# Tuning a minibinder against the hemin receptor from Malacalcyonacea

Hemin receptor (target): MACKQEASVVRVDGFPSERPETQEKMSDGDKLTQHVENVVRTWALVKKDLVGNGIVFYMRLFSENPEVKSLFSFASSMNTEEVQHDNPGLRRQAKTLMSMIDYAIRCLGNLKDLVPKLKTLGKRHFVKYNVKPEHFKAVGAALLWTLKEGLGEIFTRDVDAAWTAIFRILADVMIEGGKEGLAEIKSRSTGNE

Starting minibinder: MTEEEKKEYYQLLKEAAENAKEDSKSPNSPPFFIPLFFASIVAALNPDGEEVFEKFMDEYESQ

Predicted complex (target, then binder):
């Protein structure tokens, strides 16, 4: 019965409710397939300069999240823009991160049974590595910024929507699994309460 | 994944973890979580990737 409140024209991000042909023409599976296609296609352009785009990512992440920047030993030596691009630590982090993203993108072909496995992996992040939801949001924001900078005019509304949707699905499932894992540990540690 | 791709992925995991430790301000809290998110996606989406990931994580956590 709570589902009917969604149809009461609650404006979330200004979604137009009077566009029924868009609602009727695409299933969730068709939209996901289209998003994956857009992600794979545009990533092929970004990967032409993995290190350069990885530097953009980390510089944006650090700018928006000083507490994350402070985790890195090279952060104090990044006081000028010229030094930042040549920083060996930054270049190492950029290369390995963007290479890992490339492997993840290559795996997006079939998303069947993704949700149970990704929830389990999310539990590991939160329980074992103390990762928080804001960490995933910060990573996603920096990634989208990097894509926008690297793709220029190719970063259309459809490309933005595709990357946003794919990352949000992955992050939300991991966050849900992590919250479930933490709740399970609290329940076990309090025993018979 | 081919055997070559599995070796490449394992080496990438090793490099990401080693770089996080080397570039960490505190050795007890290396910033490995950033590449780990994307590595977990590989493990979730590919059984061969999952096998490589679990082998690596067992070794990493035993250090």

The site is mostly helical. The binder's helix 2 lies in a hydrophobic pocket lined by the target's Leu97, Met100, Val139, Phe167 and Leu170. Helix 1 runs along the target from Arg92 to Tyr103, while helix 3 faces its basic Lys117, Arg124 and Lys128. The binder ends at position 63, so higher numbers always belong to the target, and lower ones are the binder's unless marked.

All structures and effects here come from computation, not experiment. Each mutant is built on the running best and compared with it.

## K25R/L36K/A43S

Lys25 makes a backbone hydrogen bond with the target's Leu71, Leu36 rests on His125 and Tyr129, and Ala43 grazes Leu121. In the K25R/L36K/A43S variant, predicted recognition of the target is intact.

Arg25 keeps the backbone bond and adds one to Ser70's backbone, Lys36 bonds to Tyr129's backbone, and Ser43 brushes His125. These polar gains may offset packing lost along helix 2. The starting design remains the running best.

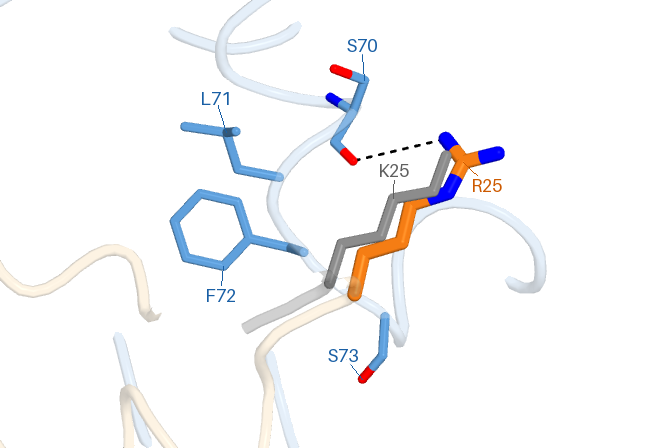
K25R near the target's Ser70, Leu71 and Ser73, with the old side chain gray, the new one orange and target residues blue. Dashes in these pictures mark polar contacts in a single prediction; the text goes by what most predictions agree on, which may be fewer bonds.

## F33M/M57F

Phe33 packs against the target's Val131 and His135, and Met57 against Arg124 and Tyr129. The computed effect of F33M/M57F on binding is to reduce it.

Met33 trades His135 for Tyr129, Phe57 hardly reaches Tyr129, and Glu61 loses its salt bridge to Arg124. Looser contact around Arg124 may be responsible, though the substitutions cannot be judged separately. The pair is dropped.

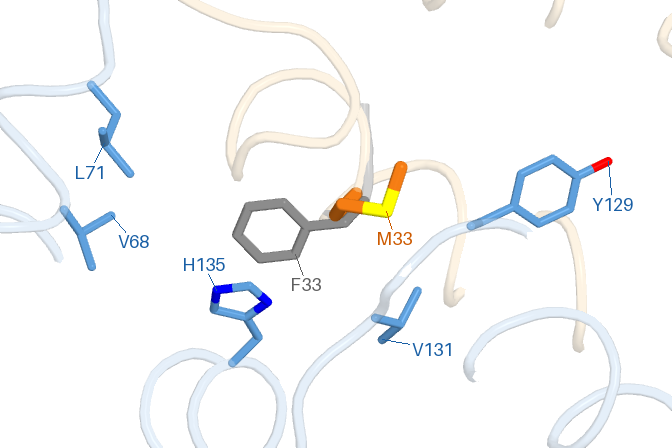
F33M beside the target's Tyr129, Val131 and His135.

## L13M/A16P

In helix 1, Leu13 lies on the target's Met100 and Ala16 just reaches Thr96. With L13M/A16P, the binder is predicted to hold the target less firmly.

Met13 keeps Met100 and Pro16 packs on Thr96, but contacts fade at both ends of the helix, including Asp23's hydrogen bond to Gln93. Proline lacks the amide hydrogen a helix needs, so distortion is a plausible cause. Neither is kept.

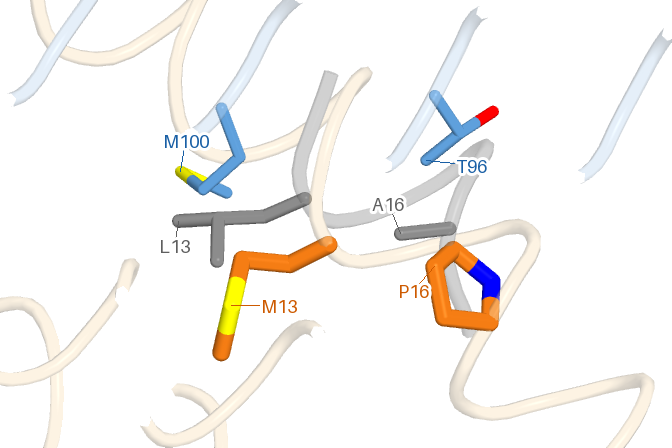
A16P and L13M against the target's Thr96 and Met100.

## L12V/P35A/F38Y

Leu12 touches the target's Ser99, Met100 and Tyr103, while Pro35 skims Leu97 and Met100. Phe38 sits among Leu97, Met100, Ile101, Val139 and Phe167. L12V/P35A/F38Y renders the binder far less potent at binding the target in the model.

No reliable bound arrangement emerges, so there are no new contacts to read. Burying tyrosine's hydroxyl in an oily pocket could be costly, but shortening Leu12 or replacing Pro35 may also matter. All are discarded.

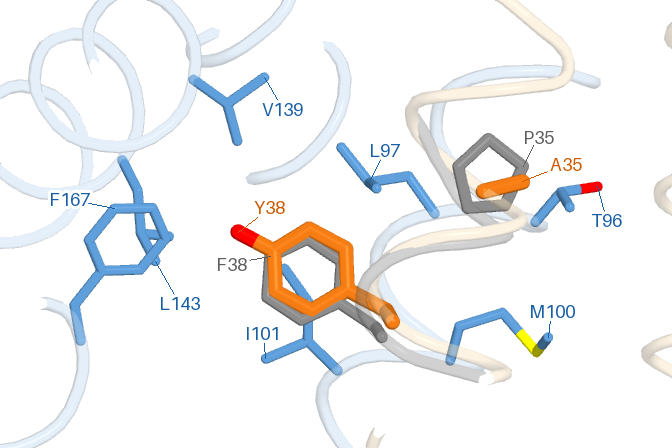
F38Y and P35A with the target's Leu97, Met100, Ile101, Val139 and Phe167.

## M1Q/L36E

Met1 leans on the target's Tyr103, and Leu36 on His125 and Tyr129. M1Q/L36E likely disfavors complex formation, going by the prediction.

Gln1 finds no lasting partner, and Glu36 hydrogen-bonds to His125 but gives up Tyr129. Since a mutant with lysine at 36 holds level, charge as such is an unconvincing explanation. Lost packing on the two tyrosines fits better. The running best stands.

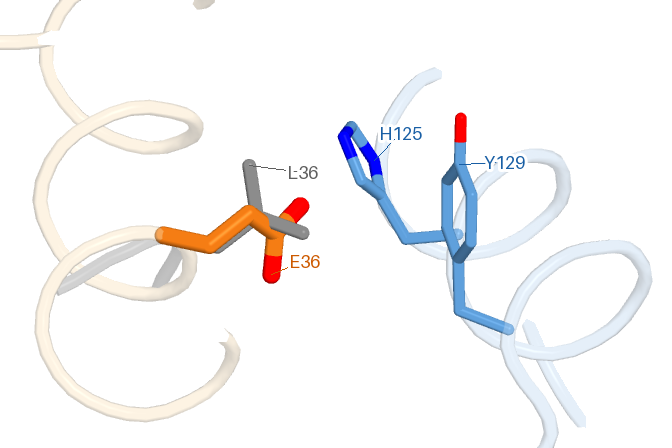
L36E next to the target's His125 and Tyr129.

## I34V/I41R

Ile34 contacts the target's Phe57, Leu97 and Val139, and Ile41 contacts Ala104 and Leu170. The calculations indicate that I34V/I41R strongly disfavors complex formation.

Val34 retains the same partners, whereas Arg41 keeps only Leu170, and Phe37 slips off Ala171. A charged group in hydrophobic surroundings pays heavily for shedding water, which makes arginine the likelier culprit, although it is not tested alone. Both are set aside.

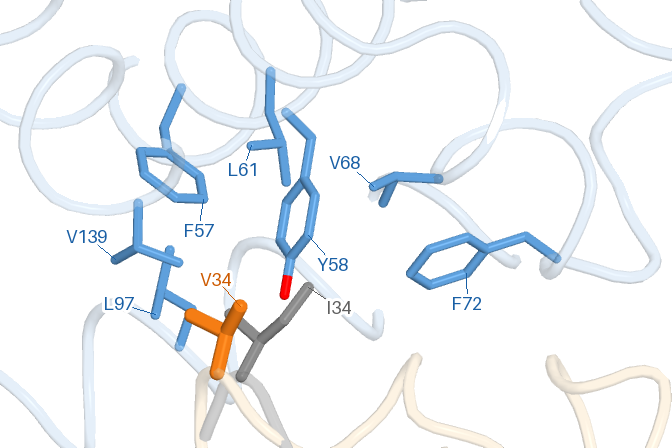
I34V among the target's Phe57, Leu97 and Val139.

## E5L/F33Y/I41M

Glu5 hydrogen-bonds through its backbone to the target's Tyr103, Phe33 meets Val131 and His135, and Ile41 meets Ala104 and Leu170. In the E5L/F33Y/I41M variant, modelled recognition of the target is essentially unchanged.

Leu5 and Tyr33 preserve the old contacts, and Met41 exchanges Ala104 for Phe167. Position 41 apparently accepts a different shape if it stays nonpolar. With no gain, nothing carries forward.

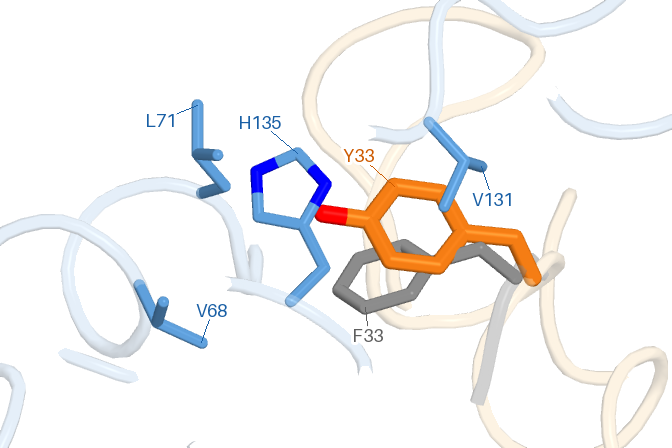
F33Y alongside the target's Val131 and His135.

## E5D/S24G/E61K

Glu5 has its backbone bond to the target's Tyr103, and Ser24 lightly touches Leu71 and Ser73. Glu61 forms salt bridges with Arg124 and Lys128 and hydrogen-bonds to Tyr129. Relative to the running best, E5D/S24G/E61K is expected to reduce binding.

Asp5 keeps its bond, but Gly24 loses contact and neighboring Lys25 lets go of Leu71's backbone. Lys61 puts a positive charge near Lys128. Repulsion and a floppier loop could both contribute, and the mutant is dropped.

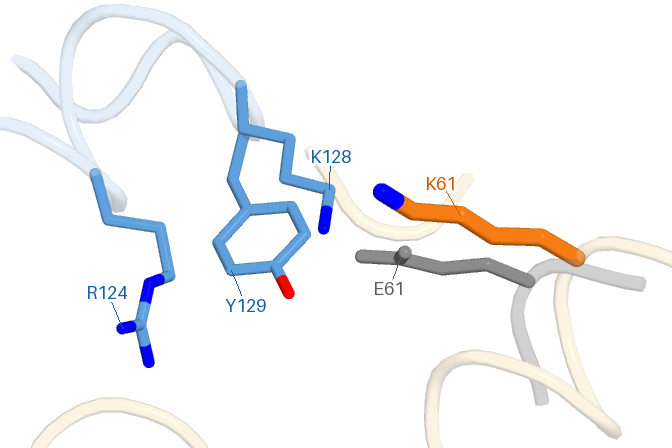
E61K facing the target's Arg124, Lys128 and Tyr129.

## F33M/L36M/L45A

Phe33 packs on the target's Val131 and His135, Leu36 on His125 and Tyr129, and Leu45 on Cys107, Leu108, Leu111 and Leu114. With F33M/L36M/L45A, the modelled binder holds the target more firmly.

Met33, Met36 and Ser40 now engage Phe126. Ala45 retains only Cys107, but Ile41 gains Leu118 and Ala44 gains Leu114. Flexible methionines and a smaller helix end may let helix 2 settle differently. F33M also appears in the weaker F33M/M57F, so context seems to matter. This becomes the running best.

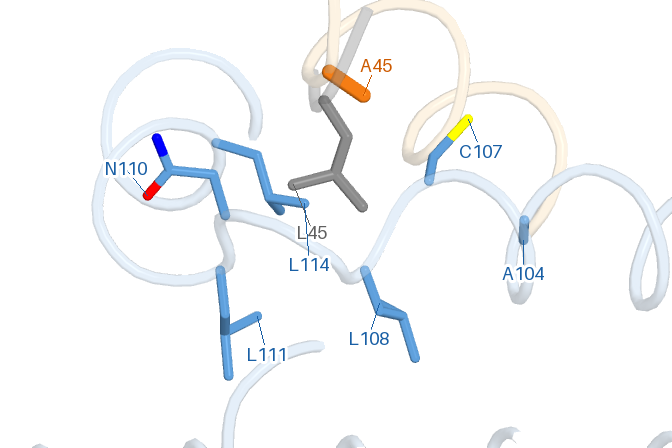
L45A near the target's Cys107, Leu108, Leu111 and Leu114.

## S24A/P30L

Ser24 grazes the target's Leu71 and Ser73, while Pro30, at the start of helix 2, packs on Val68, Leu71 and Phe72. S24A/P30L renders the binder more potent at binding the target, as computed.

Ala24 stays marginal, but Leu30 spans from Val68 and Leu71 across to Val131 and His135, the patch that Phe33 used to cover. Filling that space is the probable benefit, though the substitutions are only seen together. Both join the running best.

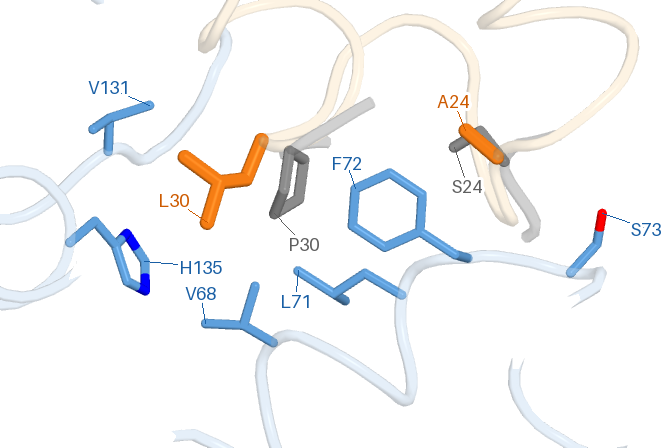
P30L and S24A with the target's Val68, Leu71, Ser73, Val131 and His135.

## E22K/F53Y/M57F

Glu22's backbone bonds to the target's Ser73. Phe53 lies on Leu121, His125 and Phe126, and Met57 now rests on His125. E22K/F53Y/M57F is predicted to leave complex formation unaffected.

Lys22 packs against Arg92 despite their like charges, Tyr53 keeps only Leu121, and Phe57 reaches Arg124 and Tyr129. Gains and losses seem to cancel, so the running best stays.

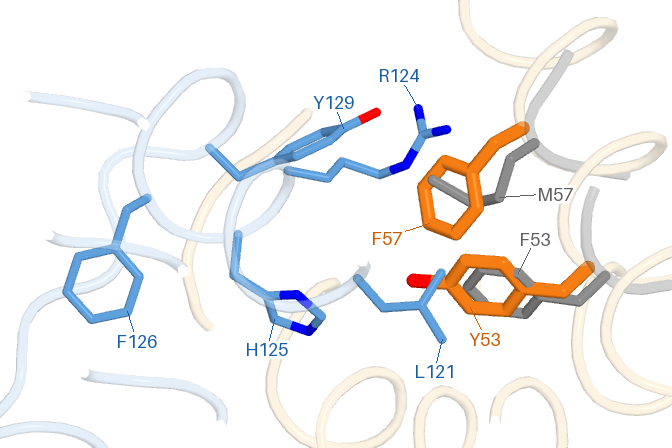
F53Y and M57F by the target's Leu121, Arg124, His125, Phe126 and Tyr129.

## S29V/M57H

Ser29 in the loop brushes the target's Tyr129, and Met57 packs on His125. The calculations indicate that S29V/M57H disfavors complex formation.

Val29 gains Tyr129 and His57 keeps His125, but Asn28 leaves Tyr129, Leu30 leaves Val131, and Glu15 loses its salt bridge to Lys95. A branched valine may shift the loop, although the contacts give no clear answer. Neither is retained.

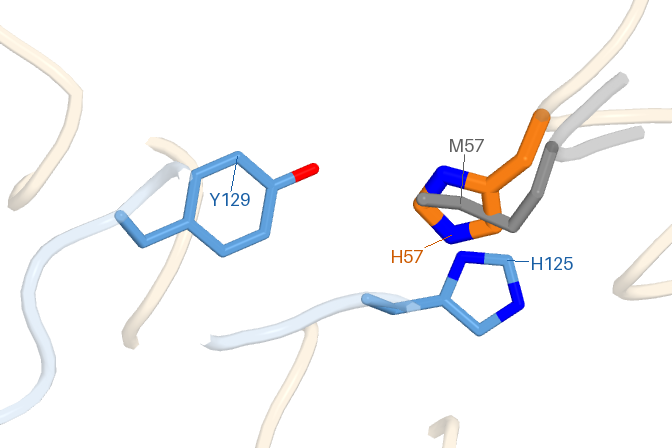
M57H beside the target's His125 and Tyr129.

## F53Y/M57F

Here Phe53, on the target's Leu121, His125 and Phe126, and Met57, on His125, change while Glu22 stays. In the F53Y/M57F variant, predicted recognition of the target is preserved.

Tyr53 again holds only Leu121, and Phe57 takes up Arg124 and Tyr129. The match with E22K/F53Y/M57F suggests that the charge at 22 matters little. The pair is not adopted.

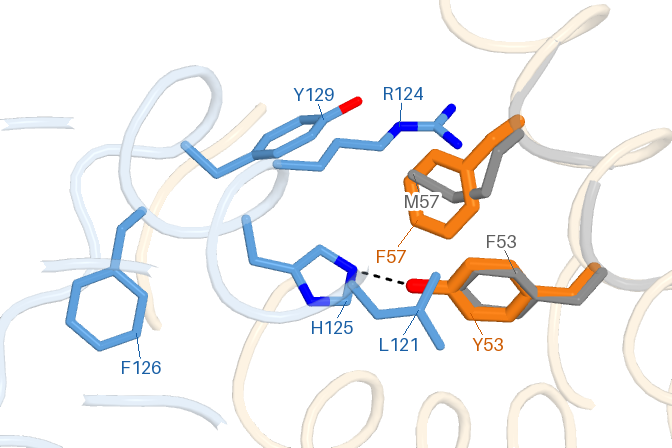
F53Y and M57F near the target's Leu121, Arg124, His125 and Tyr129.

## E22K/M57F/D58K

Glu22 bonds through its backbone to the target's Ser73, Met57 touches His125, and Asp58 has no steady partner. What E22K/M57F/D58K does to computed binding is essentially nothing.

Lys22 keeps the backbone bond while approaching Arg92, and Phe57 covers His125 and Tyr129. Lys58 also stays clear of the target, which probably makes that charge reversal harmless. The running best is unchanged.

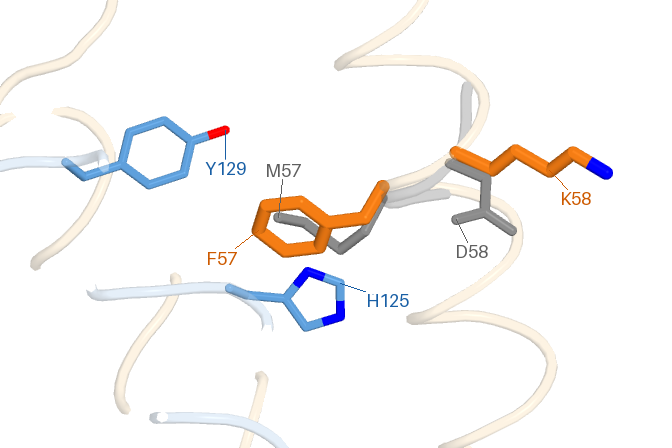
M57F and D58K with the target's His125 and Tyr129.

## E22K/M57F

This mutant replaces Glu22, by the target's Ser73, and Met57, on His125, leaving Asp58 in place. With E22K/M57F, the binder is expected to hold the target just as firmly.

Lys22 lies against Arg92, and Phe57 against His125 and Tyr129. The outcome is the same with or without D58K, so position 58 looks indifferent to this reversal. Nothing is carried over.

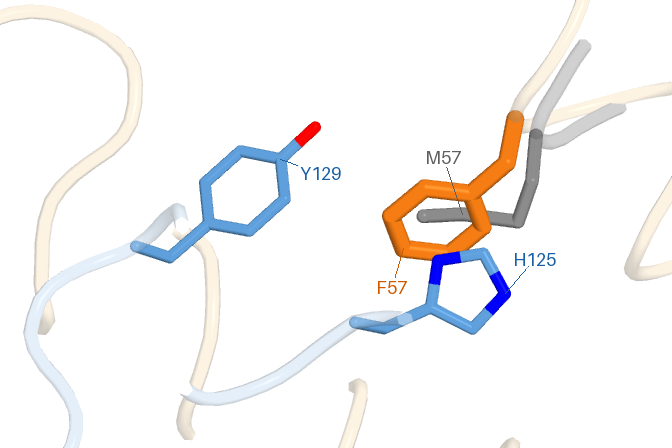
M57F against the target's His125 and Tyr129.

## E8T/E54S/E61M

Glu8 hydrogen-bonds to the target's Tyr103. Glu54 pairs with Arg124 and bonds to His125, and Glu61 pairs with Lys128. E8T/E54S/E61M renders the binder less potent in predicted binding.

Thr8 merely packs on Tyr103, Ser54 scarcely reaches Arg124, and Met61 moves to Tyr129. Nonpolar contact probably cannot make up for the lost salt bridges and hydrogen bonds. The glutamates stay.

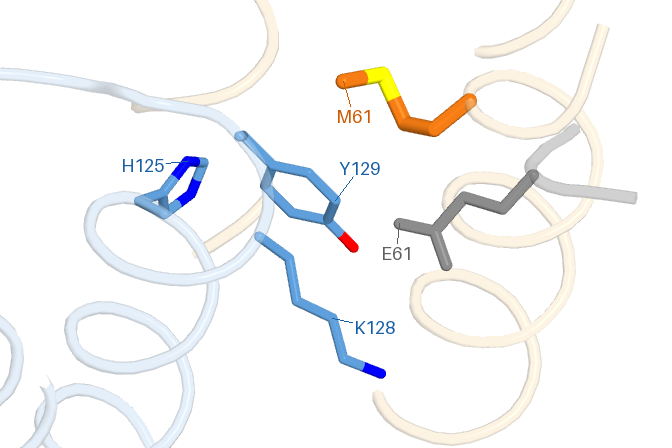
E61M near the target's His125, Lys128 and Tyr129.

## A39M/S40L/E54H

Ala39 packs on the target's Met100 and Ser40 on Phe126, while Glu54 engages Arg124 and His125. A39M/S40L/E54H likely disfavors complex formation in the model.

Met39 keeps Met100, Leu40 adds Leu121 and Met174, and His54 offers Arg124 a hydrogen bond in place of the salt bridge. Meanwhile Tyr9 loses Met100 and Glu8 its bond to Tyr103. Extra bulk may crowd helix 1, and the missing charge may cost as well. The mutant is discarded.

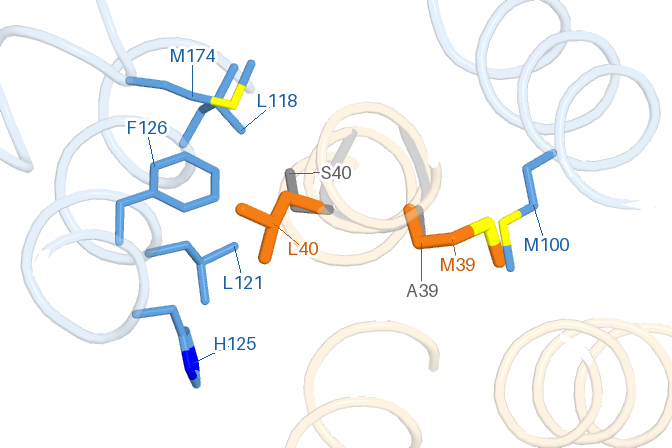
S40L and A39M among the target's Met100, Leu121, Phe126 and Met174.

## S29G/M57F

Ser29 makes glancing contact with the target's Tyr129, and Met57 sits on His125. The calculations indicate that S29G/M57F is neutral toward complex formation.

Gly29 loses touch with the target, while Phe57 packs on Arg124 and Tyr129. Serine's slight contact seems dispensable, and phenylalanine again brings no evident advantage. The running best holds.

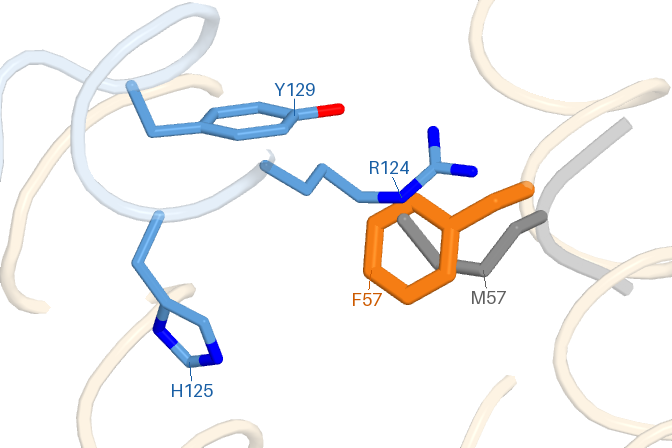
M57F with the target's Arg124, His125 and Tyr129.

## The final design

The best design overall carries S24A/P30L/F33M/L36M/L45A. It is predicted to bind better than the start, with a confidently modelled interface.

Final minibinder: MTEEEKKEYYQLLKEAAENAKEDAKSPNSLPFMIPMFFASIVAAANPDGEEVFEKFMDEYESQ

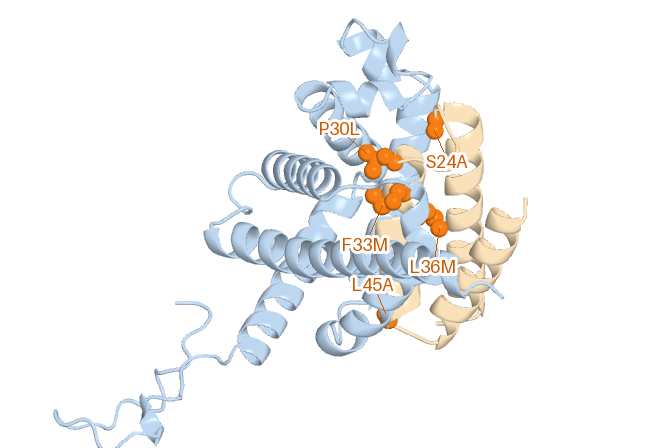
The final complex, with the target pale blue, the binder pale orange and side chains that differ from the start as orange spheres.

## What this target wants from a binder

The predictions favor a nonpolar helix 2, with Ile34, Phe37, Phe38 and Ile41 filling the target's pocket from Leu97 to Phe167 and Leu170. Both large setbacks include a polar or charged substitution there. At the edges, they favor leucine at 30 reaching Val131 and His135, and methionines at 33 and 36 combined with alanine at 45. Met36 has no steady contact in the final model, so its own contribution is uncertain.

On the flanks, the models favor Tyr9 and Leu12 against the target's Met100 and Tyr103, Asp23 against Arg92, and glutamates at 50, 54 and 61 opposite Lys117, Arg124 and Lys128. Positions 22 and 58 tolerate lysine, and 57 tolerates phenylalanine in the later design.

The predictions argue against proline within helix 1, tyrosine at 38, arginine at 41, added bulk at 39 and 40, and removing the acids at 54 and 61. Each warning comes from mutants with several substitutions, so each remains an inference.